A nanobody against a DUF4258 domain, substitution by substitution

A tryptophan, flanked by an aspartate and an arginine, sits in a loop near the C-terminus of the target, a bacterial DUF4258 domain-containing protein.

Target sequence: MELPDQQAFIDRKARENIEHPDGTQMDGSRHAITEMIQDQLTRSEVETALADCEIIEDYPTTHRSLPDCLVLGRLPNTQPLHAVAAIDEARDRIFVVTIYRPSPKRWEHDWRTRKSLLS

Starting nanobody: EVQLVESGGGVVQPGGSLRLSCAASGFTFSTYDMYWYRQAAGIERELIASIFKNGAAYYVDSVKGRFTISRDNSENTMYLQMNSLRAEDTGLYYCAAPRRYSTSRDSYYWGQGTLVTVSS

Co-folded model of the target and the binder:
Amino acid sequence: MELPDQQAFIDRKARENIEHPDGTQMDGSRHAITEMIQDQLTRSEVETALADCEIIEDYPTTHRSLPDCLVLGRLPNTQPLHAVAAIDEARDRIFVVTIYRPSPKRWEHDWRTRKSLLS
Amino acid sequence: EVQLVESGGGVVQPGGSLRLSCAASGFTFSTYDMYWYRQAAGIERELIASIFKNGAAYYVDSVKGRFTISRDNSENTMYLQMNSLRAEDTGLYYCAAPRRYSTSRDSYYWGQGTLVTVSS
């Protein structure tokens, strides 16, 4: 699946999840849920941010594991959100692996460009 | 073809103001996050301000409080209002747009830049 098709899949499933929030369109790892709580993010805020997000890094994988990507979303308070989302074509869903607020220590203020590890 | 054209640069005294414009074409402007970069002589380009497609703005510390990024989606134009200009603000100012569906270091479209000189 090429990046435009991955983006379209994520867009579709995230929007379907808002209309039918029963877990069949979007599910999350225990780690992602813990991170939401630690960062004081509600499920609604995250789901809204993911419905209008952009893939900023892709993590290609072997055929035995799901392809992941890092997406940039926008919280209702206009702050940036990062999430790692796995595309599960077989179950027709996205699976959220991790969620976090990007730190300016690690990310440029475009929220898309990683800062150098040595500076 | 994507094109970004900066304008509004010039020579100003310290403490002065300038307003830069970036006219965009070749893509659906209202769906793109946009950026201002600057480049002083002998230094790599540095990000100074960002604006999300929803209008949320972000600034590096050196310009925060002095510069304001904004956009007008009906005119396909991004702006940078620069106030309280200092000598260290001198440089070539670029607008940038992300290359959608690219994750390499070459992931932006760039304009040709507009020169800002702050001197007495």

That tryptophan is target W111, with residues numbered sequentially along each chain, not by an antibody scheme. Every structure and outcome here comes from computation, not from an assay. Each variant is compared with its parent, the best design so far, and its substitutions are carried forward only if it improves on that parent.

1. Binder S104 lies in CDR3 and has no assignable contacts, since the starting design cannot be placed reliably on the target. Is predicted binding tighter or looser after S104→Y? Result: Looser. The nanobody still has no settled position, so contacts cannot explain the decline. The starting design remains the parent.

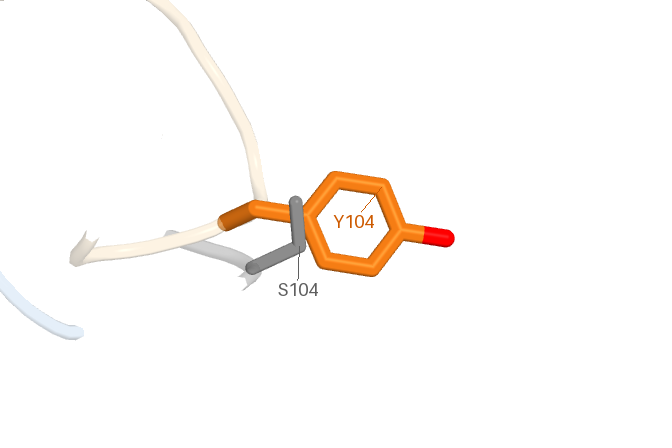
The S104→Y site, with no target residue near enough to draw; close-ups show old side chains in gray, new ones in orange and any target residues in blue. These views use one predicted model apiece and draw its polar contacts as dashes; the description keeps to bonds found in a majority of the models.

2. Binder S50 and Y59 in CDR2 and Y108 in CDR3 likewise have no known partners. What is S50→F + Y59→L + Y108→N expected to do to binding? Result: Likely diminish it. The placement stays uncertain, and the loss cannot be traced to any one substitution.

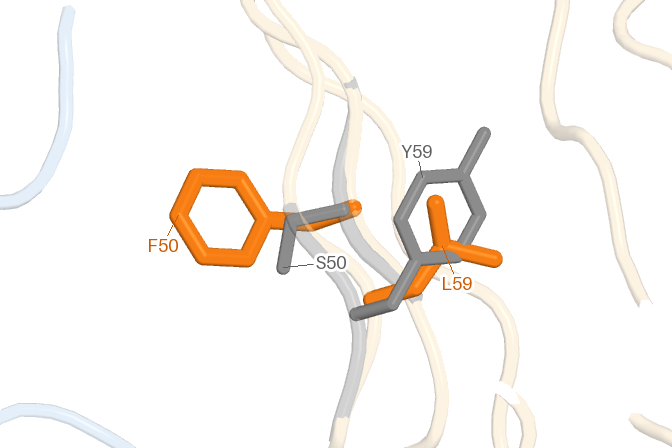
S50→F + Y59→L, with the parent overlaid on the variant's pose and no target residue within drawing range.

3. Binder T31 is in CDR1, and D106 and Y108 are in CDR3, all without defined contacts. Does T31→S + D106→G + Y108→R leave predicted affinity intact? Result: No, it drops. No dependable complex emerges to suggest why, and the starting design is kept.

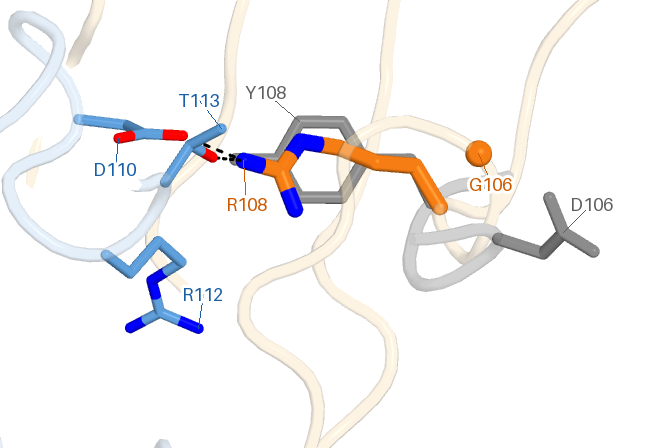
D106→G + Y108→R, shown with target D110, R112 and T113.

4. Binder Y58 in CDR2 and S104 and D106 in CDR3 have no established contacts in the parent. Tighter or looser modelled binding after Y58→F + S104→Y + D106→P? Result: Much tighter, and this variant becomes the parent. The nanobody now has a well-defined position. Its F58 rests against target P80, H109 and W111, its P106 lies on target R112 and T113, and its Y104 only grazes target E57 and D58. A ring without a hydroxyl may suit the patch around the tryptophan, and proline may stiffen CDR3, but the three substitutions share the credit.

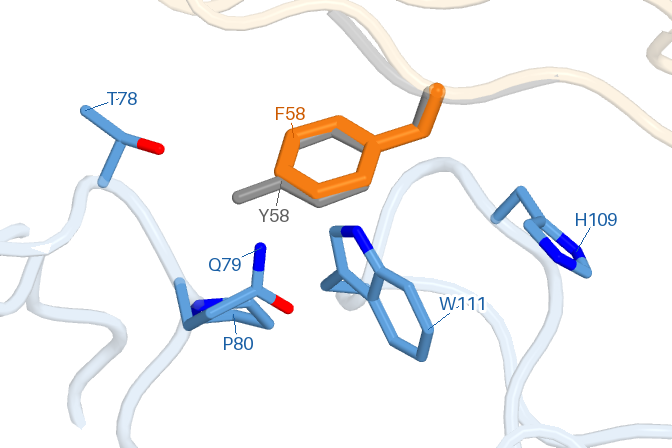
Y58→F among target T78, Q79, P80, H109 and W111.

5. Binder F58 in CDR2 sits against target P80, H109 and W111. What is F58→L predicted to do to binding? Result: Diminish it greatly. The nanobody no longer docks convincingly. Leucine is hydrophobic too, so the patch probably needs the size and flat face of an aromatic ring, which fits well against proline, histidine and tryptophan rings. The parent keeps F58.

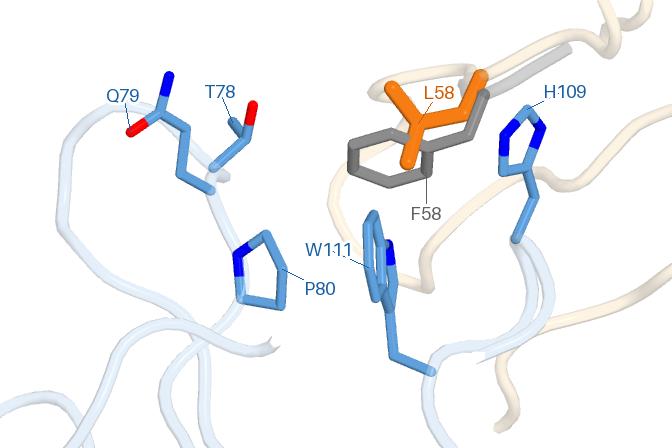
F58→L beside target P80, H109 and W111.

6. Binder Y108 in CDR3 hydrogen-bonds to target D110 and T113. Does Y108→K leave computed affinity unchanged? Result: No, it increases, and the variant is the new parent. Binder K108 keeps the hydrogen bond to target T113 and forms a salt bridge with D110, while binder P106 loses its packing against target R112. Pairing a positive charge with the aspartate plausibly helps in this pose. Arginine here brings no gain in variant 3, but that design has other substitutions and no settled position.

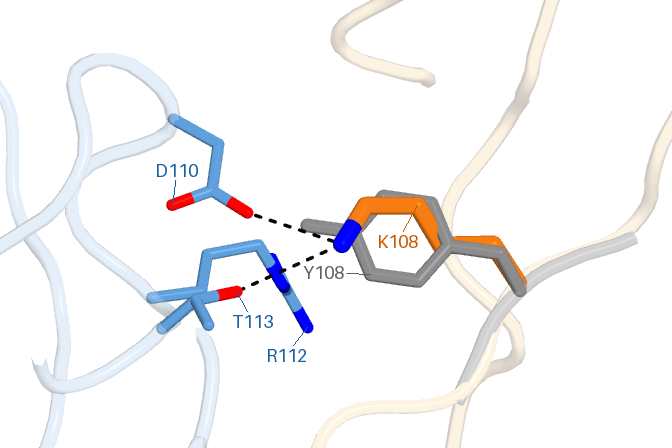
Y108→K with target D110, R112 and T113.

7. Binder S50 in CDR2 hydrogen-bonds to the backbone of target H109. In CDR3, Y101 lies against target L3 and P4, and T103 against target L3, I56 and E57. Tighter or looser predicted binding after S50→Q + Y101→W + T103→K? Result: Far looser. No reliable placement survives. Each new side chain is larger than the old one, so crowding is a possible cause, though none can be singled out.

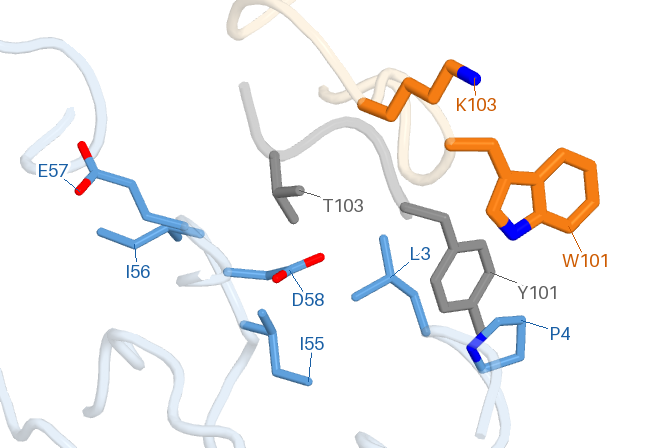
Y101→W + T103→K, superimposed on the parent's pose near target L3, P4, I56 and E57.

8. In binder CDR3, R100 forms a salt bridge with target E54, T103 touches target L3, I56 and E57, and S107 has no lasting partner. What is R100→K + T103→L + S107→E expected to do to binding? Result: Likely enhance it, so all three pass into the parent. Binder K100 retains the bridge, E107 stays unengaged, and L103 nestles against target L3, I55, I56 and D58. Binder Y104 now makes a backbone-to-backbone hydrogen bond with target I56 and leans on E57. Framework V60 reaches target H109, while binder K108 gives up its bridge to target D110. Leucine may fit this largely aliphatic surface better and draw CDR3 against the target strand, although its effect is not isolated.

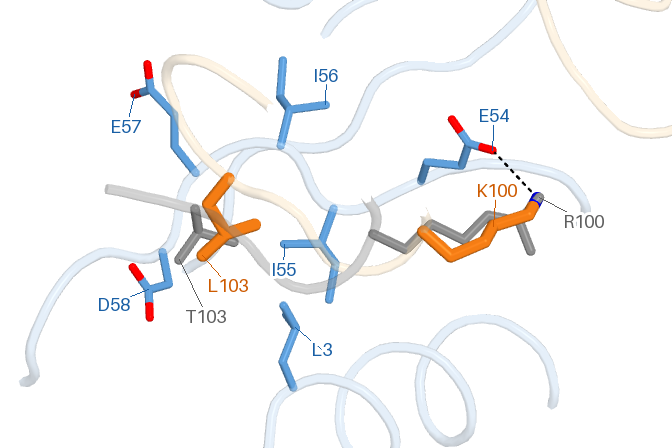
R100→K + T103→L alongside target L3 and the stretch from E54 to D58.

9. Binder K53 in CDR2 forms a salt bridge with target D52 and lies against R74 despite their like charges. Binder F58 contacts target P80, H109 and W111, and binder L103 contacts target L3, I55, I56 and D58. Does K53→R + F58→D + L103→T leave predicted affinity intact? Result: No, it drops sharply. Binder R53 bridges to target D52 and E54 and hydrogen-bonds to the C53 backbone, but approaches the positive R112. Binder D58 touches and hydrogen-bonds to target W111 alone, while binder T103 touches target I56 and E57 and hydrogen-bonds to target D58. Binder K108 regains its bridge, but binder D33 loses one to target R74, and binder F52 leaves target P80 and W111. The added polar contacts apparently cannot replace the lost hydrophobic packing.

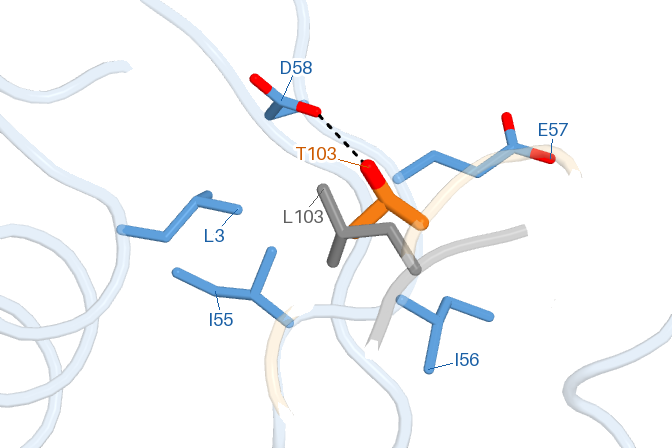
L103→T with target L3, I55, I56, E57 and D58.

10. Binder D33 in CDR1 pairs with target R74 and R112, close to the like-charged E54. In CDR2, S50 bonds to the backbone of target H109, and F58 covers target P80, H109 and W111. Tighter or looser computed binding after D33→I + S50→Q + F58→S? Result: Much looser. The complex loses its defined arrangement. Removing the ring might be enough, judging by variant 5, so the separate costs of losing the aspartate and enlarging the serine are unknown.

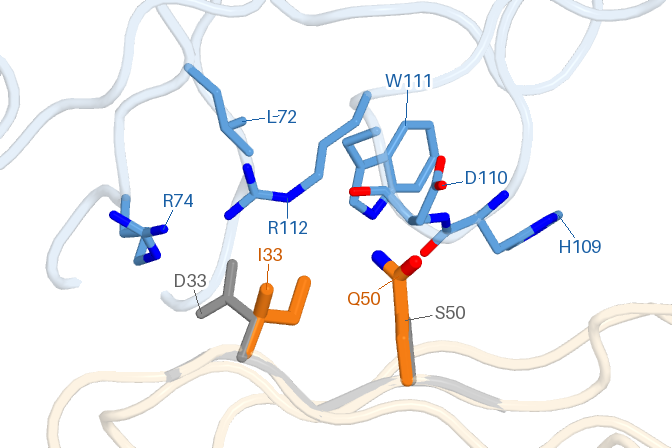
D33→I + S50→Q, placed on the parent's pose with target R74, H109, W111 and R112.

11. Binder K53 in CDR2 pairs with target D52 and rests on the positively charged R74. What is K53→I predicted to do to binding? Result: Diminish it. Isoleucine still touches target R74 but cannot form the salt bridge. Binder V60 also leaves target H109, and binder R105 loses a hydrogen bond to the backbone of target R114. The bridge seems to be worth more than relief from the neighbouring like charge.

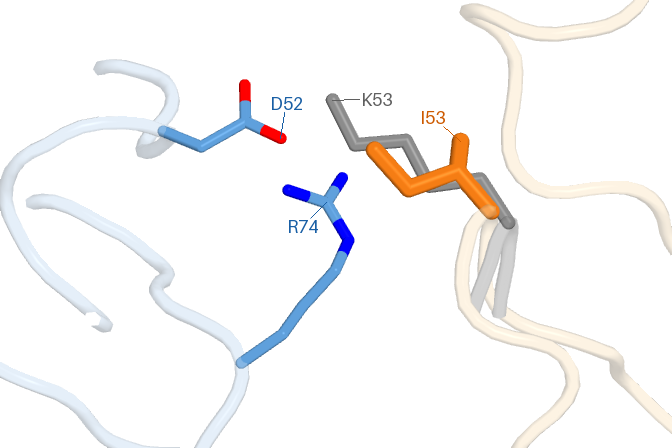
K53→I next to target D52 and R74.

12. Binder A56 in CDR2 touches target T78. In CDR3, K100 pairs with target E54, and Y104 lies along target I56, E57 and D58, hydrogen-bonding to I56 and D58. Does A56→V + K100→R + Y104→S leave modelled affinity intact? Result: No, it falls. Binder V56 and R100 keep the same partners, but S104 holds no consistent contact. Binder Y59 and V60 let go of target H109, and binder L103 of target I55, although binder K108 engages target D110 and T113. Losing the tyrosine's hold on the strand is the likeliest cause, but it is not tested alone here.

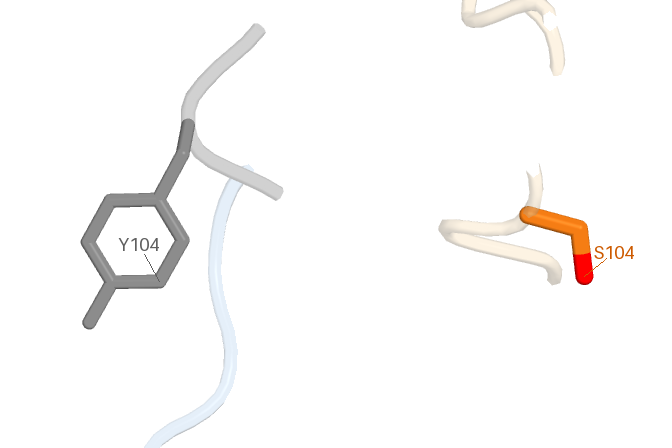
Y104→S, with the parent overlaid on the variant's pose and no target residue close enough to show.

13. Binder Y35 in CDR1 lies against target D110 and hydrogen-bonds to R112. Tighter or looser predicted binding after Y35→W? Result: Far looser. The nanobody adopts a different pose, in which its W35 merely brushes target I37. Tryptophan is bulkier and lacks the hydroxyl, so it probably cannot reproduce tyrosine's fit against the target loop.

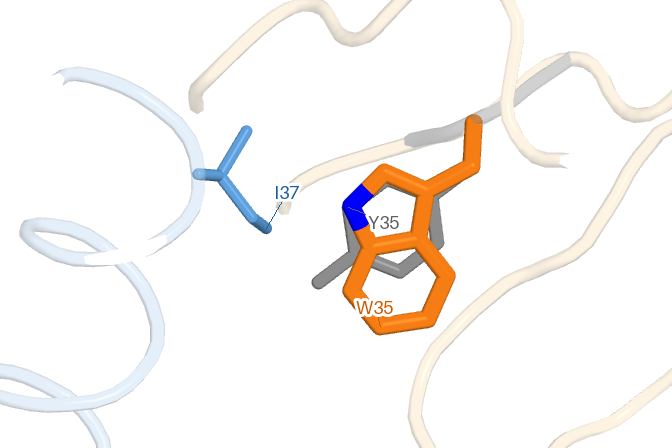
Y35→W and target I37, with the parent superimposed on the variant's pose.

14. Binder F52 in CDR2 presses against target R74, P80 and W111. What is F52→L expected to do to binding? Result: Likely diminish it severely. The variant has no trustworthy placement. As at binder position 58, leucine fails to stand in for phenylalanine, which suggests that a broad aromatic face is needed to span these target side chains.

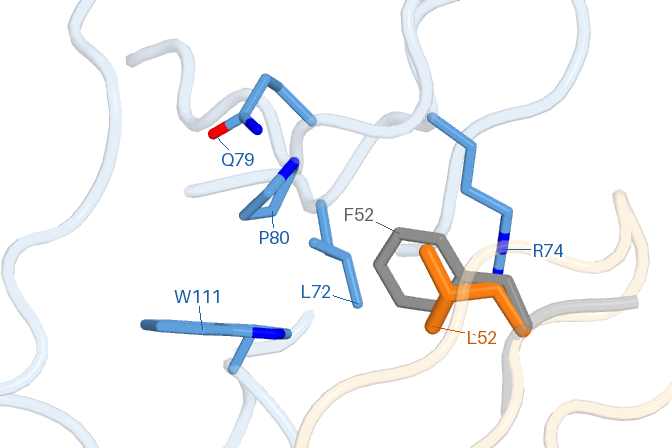
F52→L, set on the parent's pose among target L72, R74, Q79, P80 and W111.

15. Binder Y104 in CDR3 bonds backbone to backbone with target I56, leans on E57 and hydrogen-bonds to D58. Does Y104→R leave predicted affinity intact? Result: No, it drops. Arginine only skims target E57 and Y59. Binder K108 recovers its bridge to target D110, but binder V60 and R105 lose their contacts with target H109 and R114, respectively. Although this strand is acidic, tyrosine's shape seems to seat the loop better than a complementary charge does.

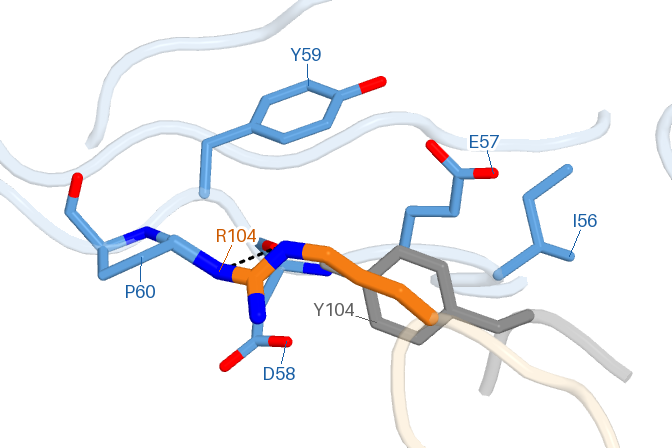
Y104→R beside the target stretch from I56 to P60.

16. The parent still has Y104 lying along target I56, E57 and D58. Tighter or looser modelled binding after Y104→K? Result: Looser. Lysine finds no stable partner, and the contacts elsewhere shift as they do with arginine. Even the backbone hydrogen bond disappears, suggesting that the tyrosine side chain holds the main chain where that bond can form.

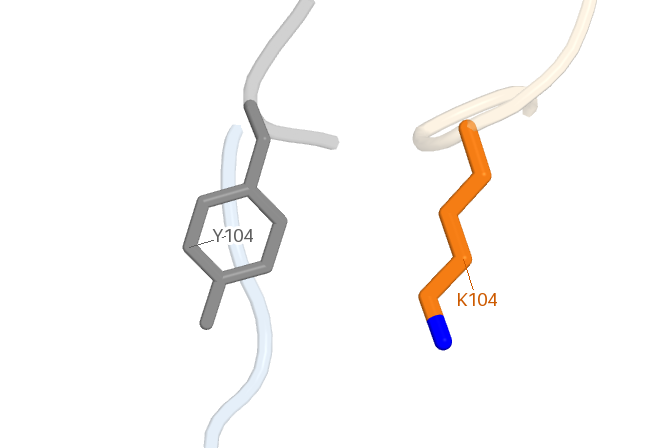
Y104→K, with the parent laid over the variant's pose and no target residue in drawing range.

17. Binder K53 in CDR2 sits by target D52, its salt-bridge partner, and target R74. What is K53→E predicted to do to binding? Result: Diminish it. The nanobody takes up another pose, with its E53 paired to target R30. Glutamate might have suited target R74, but repulsion from D52 may prevail. Together with the isoleucine variant, this points to a preference for positive charge here.

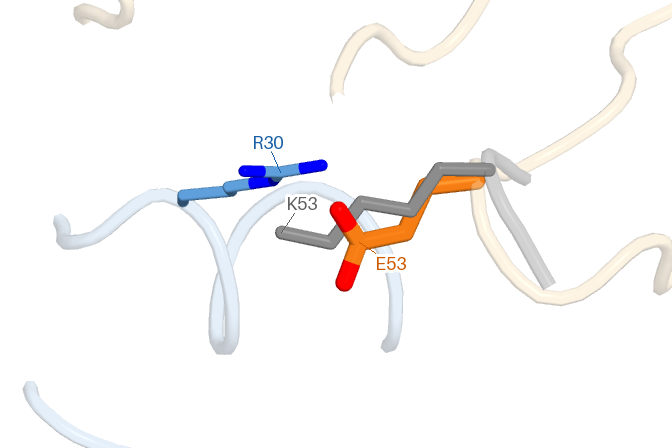
K53→E and target R30, with the parent overlaid on the variant's pose.

18. In binder CDR2, A56 touches target T78, and F58 touches target P80, H109 and W111. In CDR3, Y101 rests on the target helix at L3, P4 and Q7. Does A56→V + F58→Y + Y101→G leave computed affinity intact? Result: No, it drops steeply. No clear docking position remains. Valine keeps its contact in variant 12, so suspicion falls more on the added hydroxyl or on the loss of the ring against the helix, which cannot be told apart here.

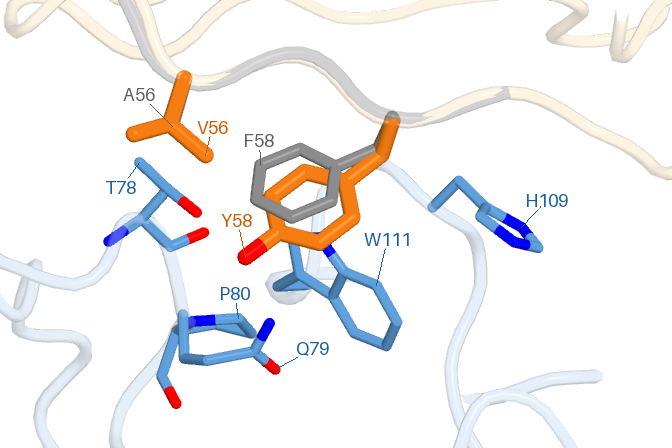
A56→V + F58→Y, superimposed on the parent's pose with target T78, P80, H109 and W111.

19. Binder F58 in CDR2 meets target P80, H109 and W111. In CDR3, L103 meets target L3, I55, I56 and D58, while K108 only just reaches target D110. Tighter or looser predicted binding after F58→Y + L103→T + K108→R? Result: Much looser. The nanobody cannot be placed with any certainty. Earlier parents dock with T103, and arginine preserves the charge at a marginal contact, so the tyrosine is the leading suspect. No design with binder Y58 docks reliably, though that substitution is never made alone.

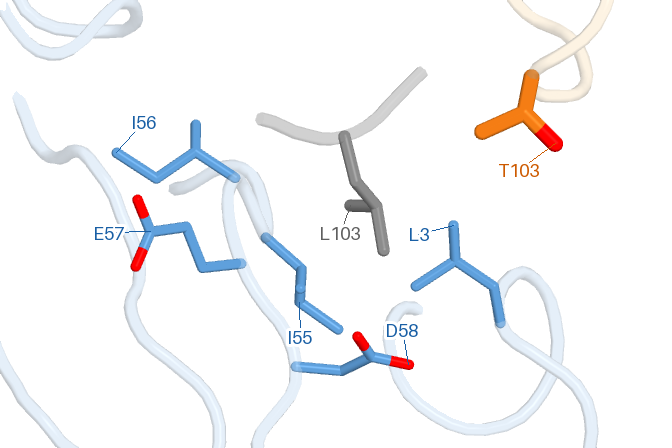
L103→T, placed on the parent's pose near target L3, I55, I56, E57 and D58.

The best design overall is variant 8, which is predicted to bind far better than the starting nanobody, through a confidently modelled interface. It carries Y58→F + R100→K + T103→L + S104→Y + D106→P + S107→E + Y108→K.

Final nanobody: EVQLVESGGGVVQPGGSLRLSCAASGFTFSTYDMYWYRQAAGIERELIASIFKNGAAFYVDSVKGRFTISRDNSENTMYLQMNSLRAEDTGLYYCAAPRKYSLYRPEKYWGQGTLVTVSS

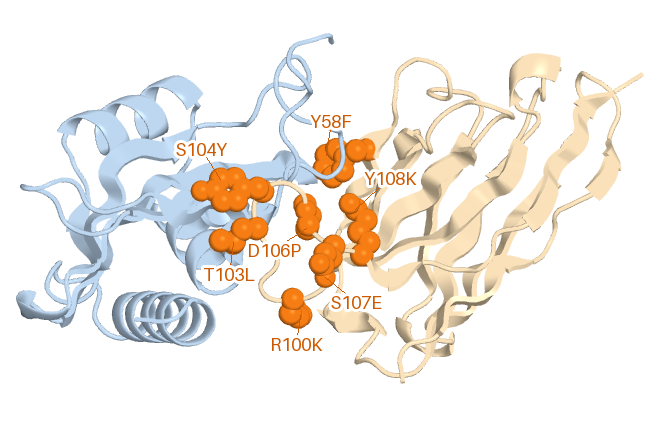
The whole final complex, with the target in pale blue, the binder in pale orange and side chains that differ from the start as orange spheres.

What does this target want from a binder? The predictions favor aromatic packing on and around the loop bearing target W111. Phenylalanines at binder positions 52 and 58 cover target P80 and W111, while binder Y35 meets target D110 and R112. A single substitution at any of these three positions brings a large predicted loss.

Along the target strand from I55 to D58, the predictions favor tyrosine at binder position 104 and, less certainly, leucine at 103, with binder Y101 on the nearby helix. They also favor lysine at binder position 53, facing target D52. Binder D33 pairs with target R74 and R112, and the small S50 bonds to the backbone of target H109, though neither is tested alone. Either lysine or arginine at binder position 100 reaches target E54. Lysine at binder position 108 improves on tyrosine, yet its salt bridge is absent from the best design and present in several poorer ones.

The predictions argue against leucine in place of either phenylalanine, tryptophan at binder position 35, loss of the positive charge at 53, flexible basic residues at 104 and probably any polar group at 58. On this target, they favor preserving the aromatic fit over adding salt bridges at its expense.